# Mutating an antibody Fv against a bacterial N-acetyltransferase domain

The target is a bacterial N-acetyltransferase domain-containing protein: MIREIRVEDAASFLQLSKQLDEETKFMLYETGERKTTVEQQEKMVHRFIENEYATIFVAVKEERIVGFILVDGNNIQRKRHVAGIVIGILQEYSGRGIGTSLFKEVEKWARLHDVWRLELTVMAHNTRAQALL

The starting Fv, with heavy (H:) and light (L:) chains each numbered sequentially: VH: QVQLQQSRAELARPGASVKMSCKASGYGSTIKRMQWVKQRPGQALEWIGYIKFAYGTEKNNQKFKDKATLTADKSSSTAYMQLSSLTSDDSAVYYCARAVDGREYWGQGTTLTVSS VL: DIVLTQSPAILSVTPGDSVSLSCRASQSVSSILHWYQQRSHESPRLLITYASTRASGIPSRFSGNGSGTDFTLNINSVETEDFGMYFCQQKFSTPYTFGGGTKLEIK

Predicted starting complex, target first:
């Protein structure tokens, strides 16, 4: 199931982030380095939900978040039709069409928000993703 | 500068319906959600719900499910609230509010008076 | 629904006094609790976000603390412009409920 993130997802999203820290070098933290509490994660998710230029879609399997796609839009008028994206999927769930499903939701979001261009970015160059992840 | 301009005061009879508006303005104004809040004279604020502009979908407080209908016109940056089957309990000031970049903007309020 | 209980209902003070307003949630709202001021005949004004962060333009005499279920708004050295109603609101889960308010009035 693909849907927008909710504050109630914070604990599961934090667990996803910790597992991704172990599986990839594209996250900001080494294995075990992330010290974010569930309360801090809840606050970060709520701030993100309130942001008018961004969103996160999550992939849920058996009530667990197994993948995400972050959309980082712009409040700068000349860049409002361009959004950056960051995607992460647990290795155990790779190759099952989850990435395609996450992209489809972003395409719907982009169409509804007059975004014509999606650019894949890495964590080091995505300030909004760095604030959350 | 972001501003929320609400429609003028309404006077209605019991059983009628009214539709009030909240127009957002400001440079680069892209709206994700518009919230609606009720306040009866001398009483606390009550959250009615919000409308998501991009999707045209609402999230309502269950208390207002059959009372308030929230809609939006994305092209005019205007949110609407329709109140149906009016009673004297619906006499209140109704506010729209919007969160942007760590700030909150509130409309000036629309006063509804329901009298026979 | 998450119920927010504010106390006291009325707080009578002299300008220069320091006061604390309480907001208690019926279940945890994490730190996702906001404080508002409403002067007579005005729209609400955001004071504190996320329990403890002052909103833009809010004087430093206002501060907040708390997490989970117990929250406090502090006003250090009340000024005459501070009299009015104060509300807390949780945005942890819908419906985004408000407290009943505390009226700050001149003694």

All structures and binding effects here are computed predictions, not measurements.

## CDR-H1 and the light-chain contacts

Step 1. Under H:I31L and L:Y50W, predicted affinity for the target goes down sharply. In the parent sequence, the best design so far, the H:I31 backbone hydrogen-bonds to target E52. L:Y50 in CDR-L2 lies against target helix residues K43, H46 and R47, with a hydrogen bond to H46. The variant cannot be placed reliably. Tryptophan is bulkier and lacks the hydroxyl, so it may fit this helix poorly, but either mutation could be responsible.

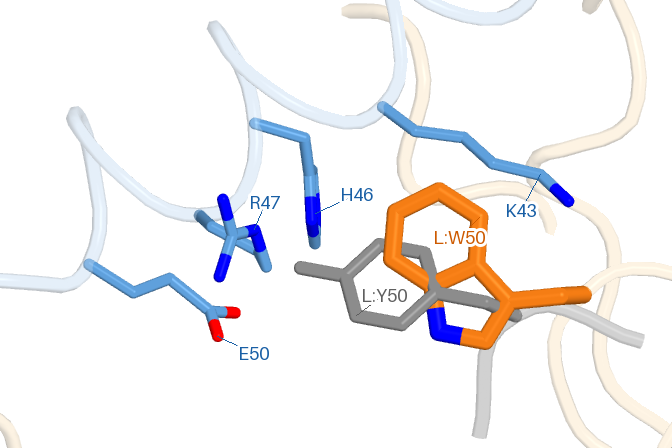
L:Y50W beside target K43, H46, R47 and E50, with the old side chain gray, the new one orange and the target's residues blue. In every panel, a dashed line is a polar contact in that particular model; a bond that most other predictions lack is treated as absent in the text.

Step 2. Under L:S30R, the modelled affinity of this binder moves downward. This CDR-L1 serine hydrogen-bonds to target E42, and arginine makes a salt bridge there instead. However, L:S67 loses its hydrogen bond to target E39, L:K91 leaves target H46, and H:K32 loses its bond to target A54. Accommodating the long side chain seems to cost more than the charge pair returns.

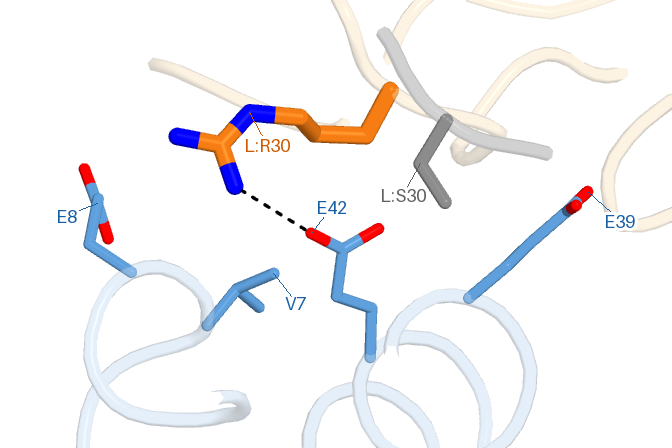
L:S30R with target V7, E8, E39 and E42.

Step 3. The binder is changed by H:S29G, H:K32R and H:Y55V. What follows for predicted binding is impairment. H:K32 in CDR-H1 hydrogen-bonds to the target backbone at I49, N51 and A54. Arginine gives up I49 while adding a bond to target T55 and a salt bridge to target E4. H:V55 still touches target L112, and position H:29 stays peripheral. Lysine's compact ammonium group may suit those carbonyls better, though a looser loop or the smaller valine could also explain the loss.

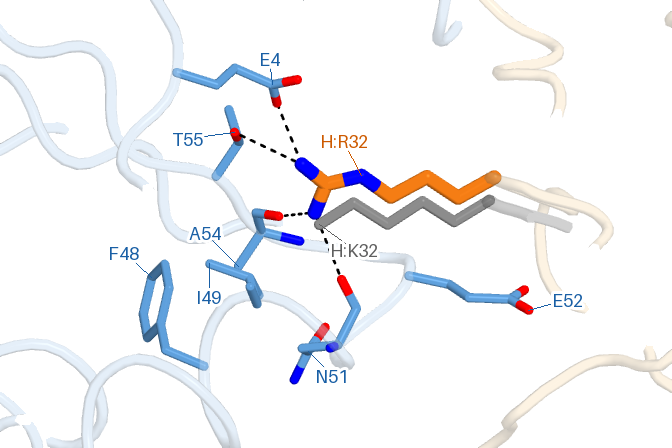
H:K32R among target E4, I49, N51, A54 and T55.

## CDR-H2, the CDR3 loops and their neighbours

Step 4. The H:A54P variant is predicted to bind less strongly. The CDR-H2 alanine rests on target H113, whereas proline meets target W109 and L112 in a shifted pose. New contacts appear, including a salt bridge from H:R33 to target E50, but H:K32 loses its bonds to the target backbone. The rigid proline probably pulls that lysine out of position.

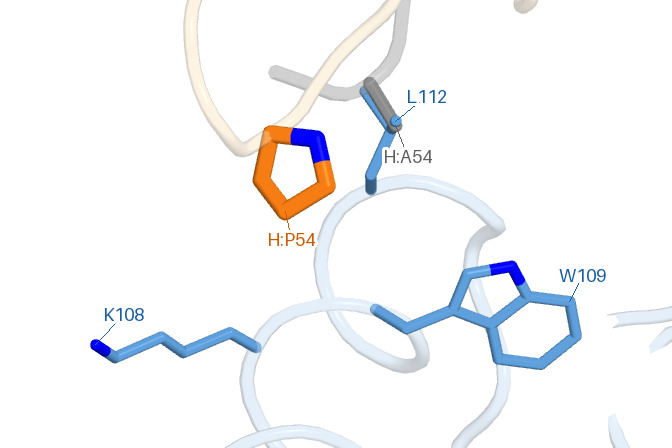
H:A54P near target K108, W109 and L112, with the old binder laid onto the new pose.

Step 5. Where H:Y55D, H:D101N and L:F92I are made, this binder's computed affinity is roughly preserved, and the parent sequence stays. Aspartate abandons the contact of H:Y55 with target L112, and isoleucine only grazes target V7, which L:F92 leans on. H:N101 comes just within reach of target N51 and N75. Hydrophobic contact shrinks without a net penalty, so opposing effects may be cancelling.

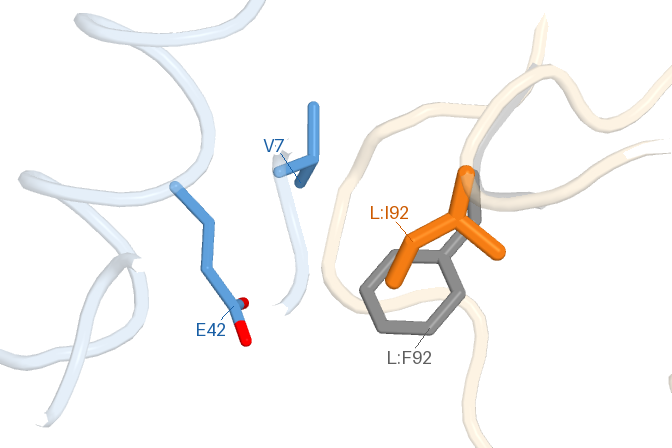
L:F92I beside target V7 and E42.

Step 6. Under H:G28H, H:K32A and H:K52H, expected affinity for the target goes down steeply. Beforehand, the H:G28 backbone bonds to target R80, H:K32 holds the target backbone, and H:K52 forms a salt bridge with target E4. No dependable complex emerges afterwards. Alanine cannot make lysine's side-chain hydrogen bonds, and histidine is shorter and mostly neutral. Losing the lysines is thus a plausible cause, though replacing the flexible glycine may also matter.

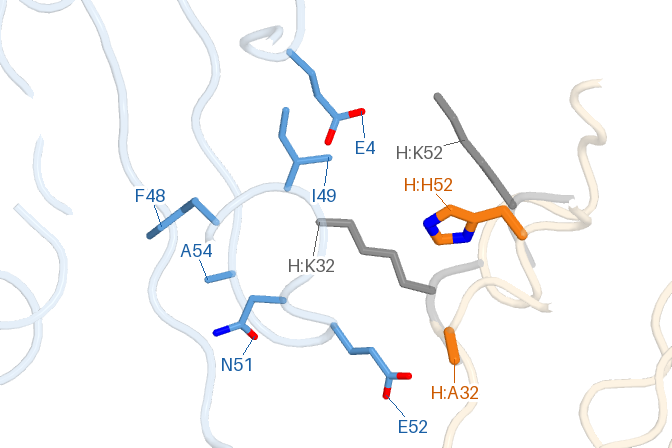
H:K32A and H:K52H with target E4, I49, N51, E52 and A54.

Step 7. Under H:D101N alone, this binder's predicted affinity moves upward, and the variant becomes the parent sequence. The CDR-H3 aspartate has no stable partner and asparagine merely brushes target N51, so contacts explain little. Removing a negative charge near target E50 may ease repulsion. The result also suggests that H:Y55D and L:F92I together offset this gain in step 5.

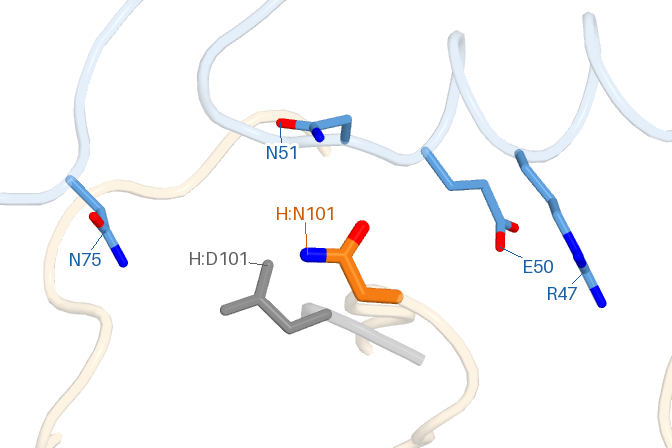
H:D101N near target R47, E50, N51 and N75.

Step 8. The binder is changed by H:Y55V and L:S30T. What follows for modelled binding is severe impairment. H:Y55 originally covers target L112 and L:S30 bonds to target E42, but the variant's placement is too uncertain to read new contacts. Both replacements branch at the beta carbon, which can constrain a loop, and valine offers less surface than tyrosine. This step cannot separate their effects.

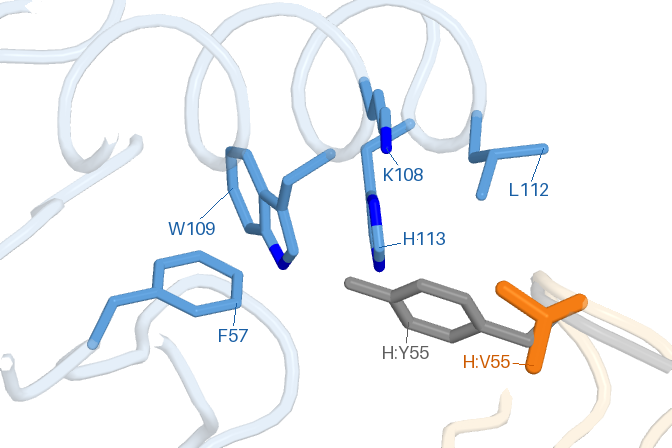
H:Y55V with target F57, K108, W109, L112 and H113.

## The heavy chain around target Y53 and H113

Step 9. The H:S29T plus H:T30R variant is expected to bind more strongly, and both mutations are carried forward. In the parent sequence, H:T30 only skims target E52, Y53 and R80. Arginine stretches along target Y53 and H113 and hydrogen-bonds to the backbone of R80 and H113. H:Y27 also gains a bond to target N75. H:T29 loses the serine's faint touch on target R80, so arginine, with its long stem and hydrogen-donating tip, is the likelier contributor, although it is not tested alone.

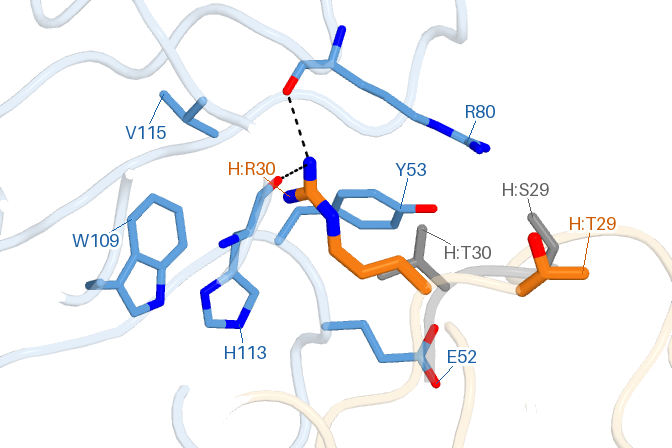
H:T30R and H:S29T with target E52, Y53, R80 and H113.

Step 10. Where H:Y27R, H:Y55G and H:R98S are made, predicted affinity slips. Each removes something: H:R27 drops the bond to target N75, H:G55 has no ring to lay over target K108 and L112, and H:S98 gives up the salt bridge to target E52. H:R30 also loses part of its hold. Gains elsewhere, such as a salt bridge from H:K74 to target D114, apparently fail to compensate.

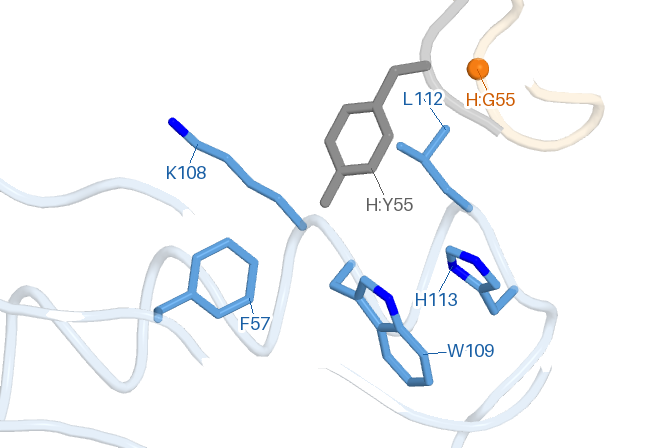
H:Y55G with target F57, K108, W109, L112 and H113.

Step 11. Under H:T29Y, L:S31T and L:T94E, computed affinity for the target goes up, and all three join the parent sequence. Where threonine has no lasting contact, H:Y29 nestles against target Y53, N74, N75, Q77 and R80. It hydrogen-bonds to the N74 backbone and, through its own backbone, to Y53. A broad ring with a polar tip seems well matched to these polar loops. L:T31 settles onto target E39, which serine only grazes, while the previously unengaged position L:94 approaches target E8, and neighbouring L:S93 bonds to it. The tyrosine is the most visible change, but the gain belongs to the set.

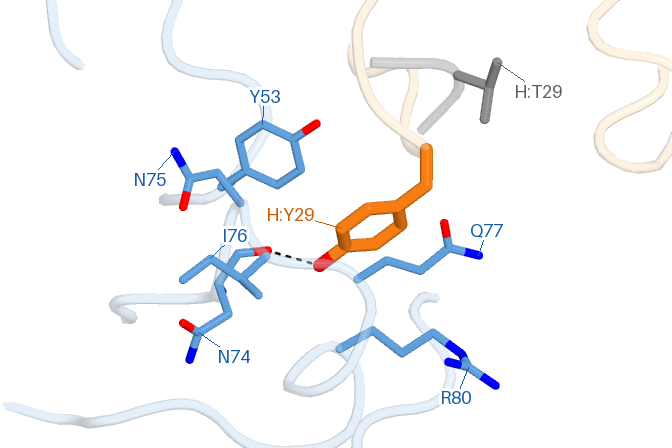
H:T29Y among target Y53, N74, N75, Q77 and R80.

Step 12. Under H:A54R, the predicted affinity of this binder moves downward. Arginine keeps alanine's contacts with target L112 and H113 and adds a salt bridge to target D114. Meanwhile H:Y29 loses its backbone bond to target Y53 and its packing against N74. As with proline, a larger residue here appears to disturb CDR-H1.

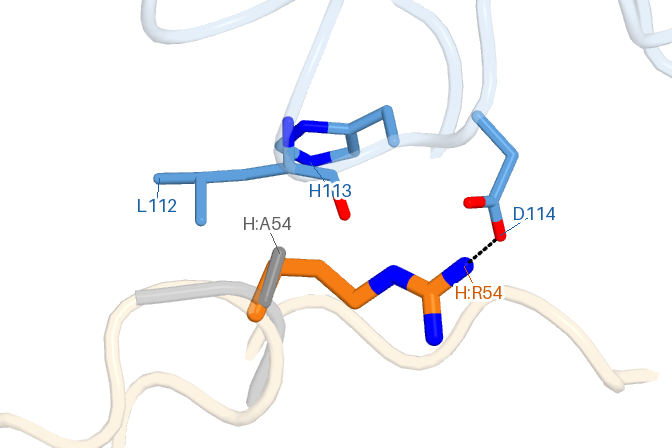
H:A54R beside target L112, H113 and D114.

## CDR-L1 and CDR-L2

Step 13. The binder is changed by the reversion L:T31S. What follows for predicted binding is essentially no net effect, so threonine stays. Both residues sit against target E39, and serine adds a hydrogen bond to it, perhaps only replacing one to water. L:S31T therefore probably contributes little to step 11.

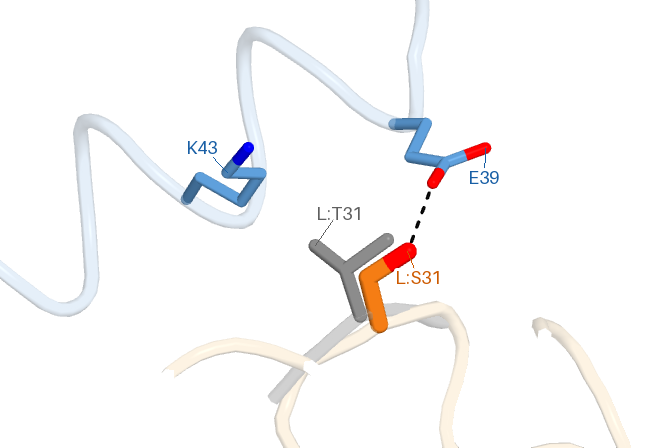
L:T31S beside target E39 and K43.

Step 14. The L:A55L variant is modelled to bind about as strongly, and is not kept. Neither alanine nor leucine at this CDR-L2 position engages the target, so the extra hydrophobic surface presumably has nothing to bury against.

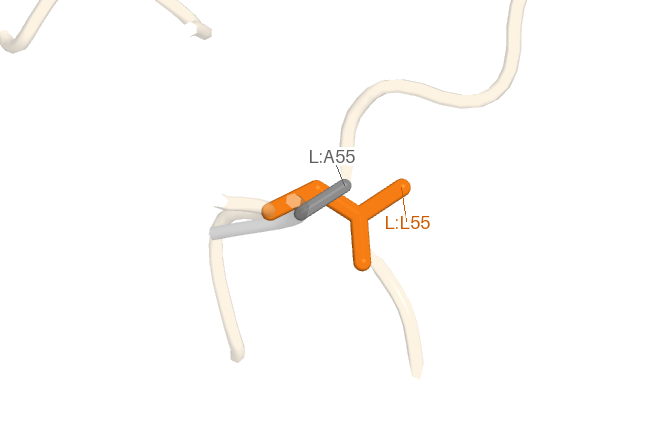
L:A55L, with no target residue close enough to be drawn.

Step 15. Where L:S30T and L:T31S are made, this binder's expected affinity slips. L:T30 keeps the hydrogen bond to target E42 and now presses against it, while L:F92 loses contact with that glutamate. L:S31 again bonds to target E39. Because L:T31S alone is neutral, L:S30T is the likely cause, perhaps because its methyl group crowds the site. That fits the losses in steps 2 and 8, which also enlarge L:S30.

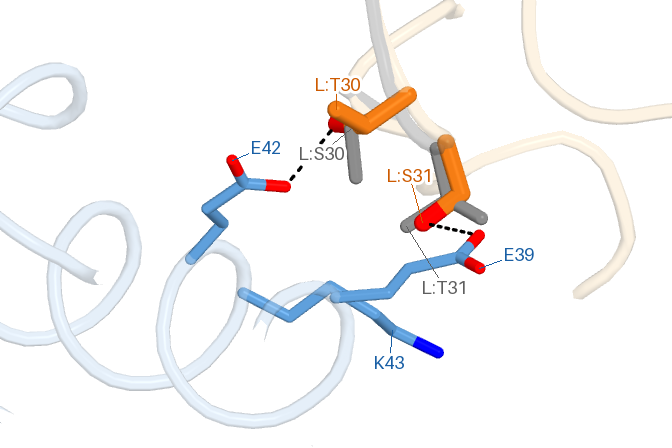
L:S30T and L:T31S with target E39, E42 and K43.

## CDR-H1 beside target H113

Step 16. Under H:R30I, predicted affinity for the target goes down. Arginine lies on target Y53 and H113 and bonds to the H113 backbone, whereas isoleucine hardly reaches target E52 and H113. Adjacent H:Y29 also loses its hydrogen bonds to target Y53 and N74. This single mutation suggests that arginine's length and polar tip both matter, partly by steadying its neighbour.

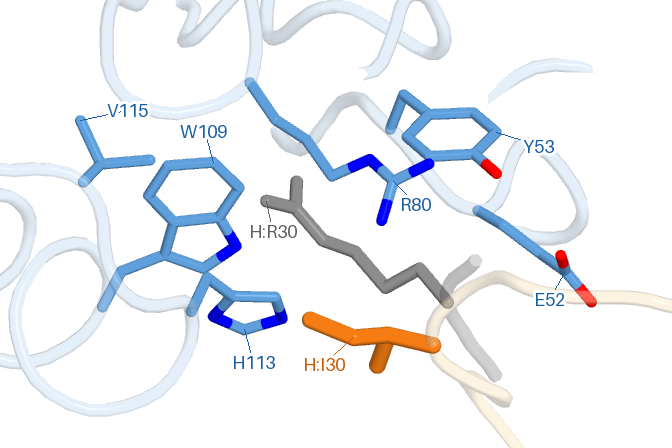
H:R30I with target E52, Y53, R80 and H113.

## The whole interface

The best design comes from step 11 and is predicted to bind far better than the start, with a confidently modelled interface. It carries H:S29Y, H:T30R, H:D101N, L:S31T and L:T94E.

Its sequence is: VH: QVQLQQSRAELARPGASVKMSCKASGYGYRIKRMQWVKQRPGQALEWIGYIKFAYGTEKNNQKFKDKATLTADKSSSTAYMQLSSLTSDDSAVYYCARAVNGREYWGQGTTLTVSS VL: DIVLTQSPAILSVTPGDSVSLSCRASQSVSTILHWYQQRSHESPRLLITYASTRASGIPSRFSGNGSGTDFTLNINSVETEDFGMYFCQQKFSEPYTFGGGTKLEIK

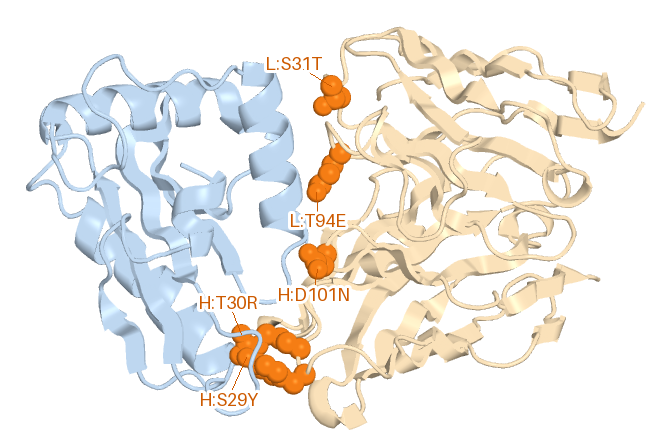
The final complex, with the target pale blue, the binder pale orange and side chains that differ from the start as orange spheres.

For this target, the predictions favor a CDR-H1 that engages backbone as well as side chains: tyrosine at H:29 against target Y53 and the N74 to R80 loop, arginine at H:30 reaching target H113, and lysine at H:32 among the carbonyls of target F48 to A54. H:K52 and H:R98 pair with target E4 and E52, and neutral asparagine is preferred to aspartate at H:101. Beside target L112, the favored arrangement is a small H:A54 and probably an aromatic H:Y55, although the latter is never mutated alone.

On the light chain, they favor a small serine at L:30 facing target E42, and the best design retains L:Y50 on the target's K43 to R47 helix surface and L:F92 on target V7. L:31 accepts serine or threonine, and enlarging L:A55 to leucine brings nothing. The predictions argue against adding bulk at H:54 or L:30, removing the heavy chain's interfacial lysines and arginines, and buying a new salt bridge at the expense of existing hydrogen bonds.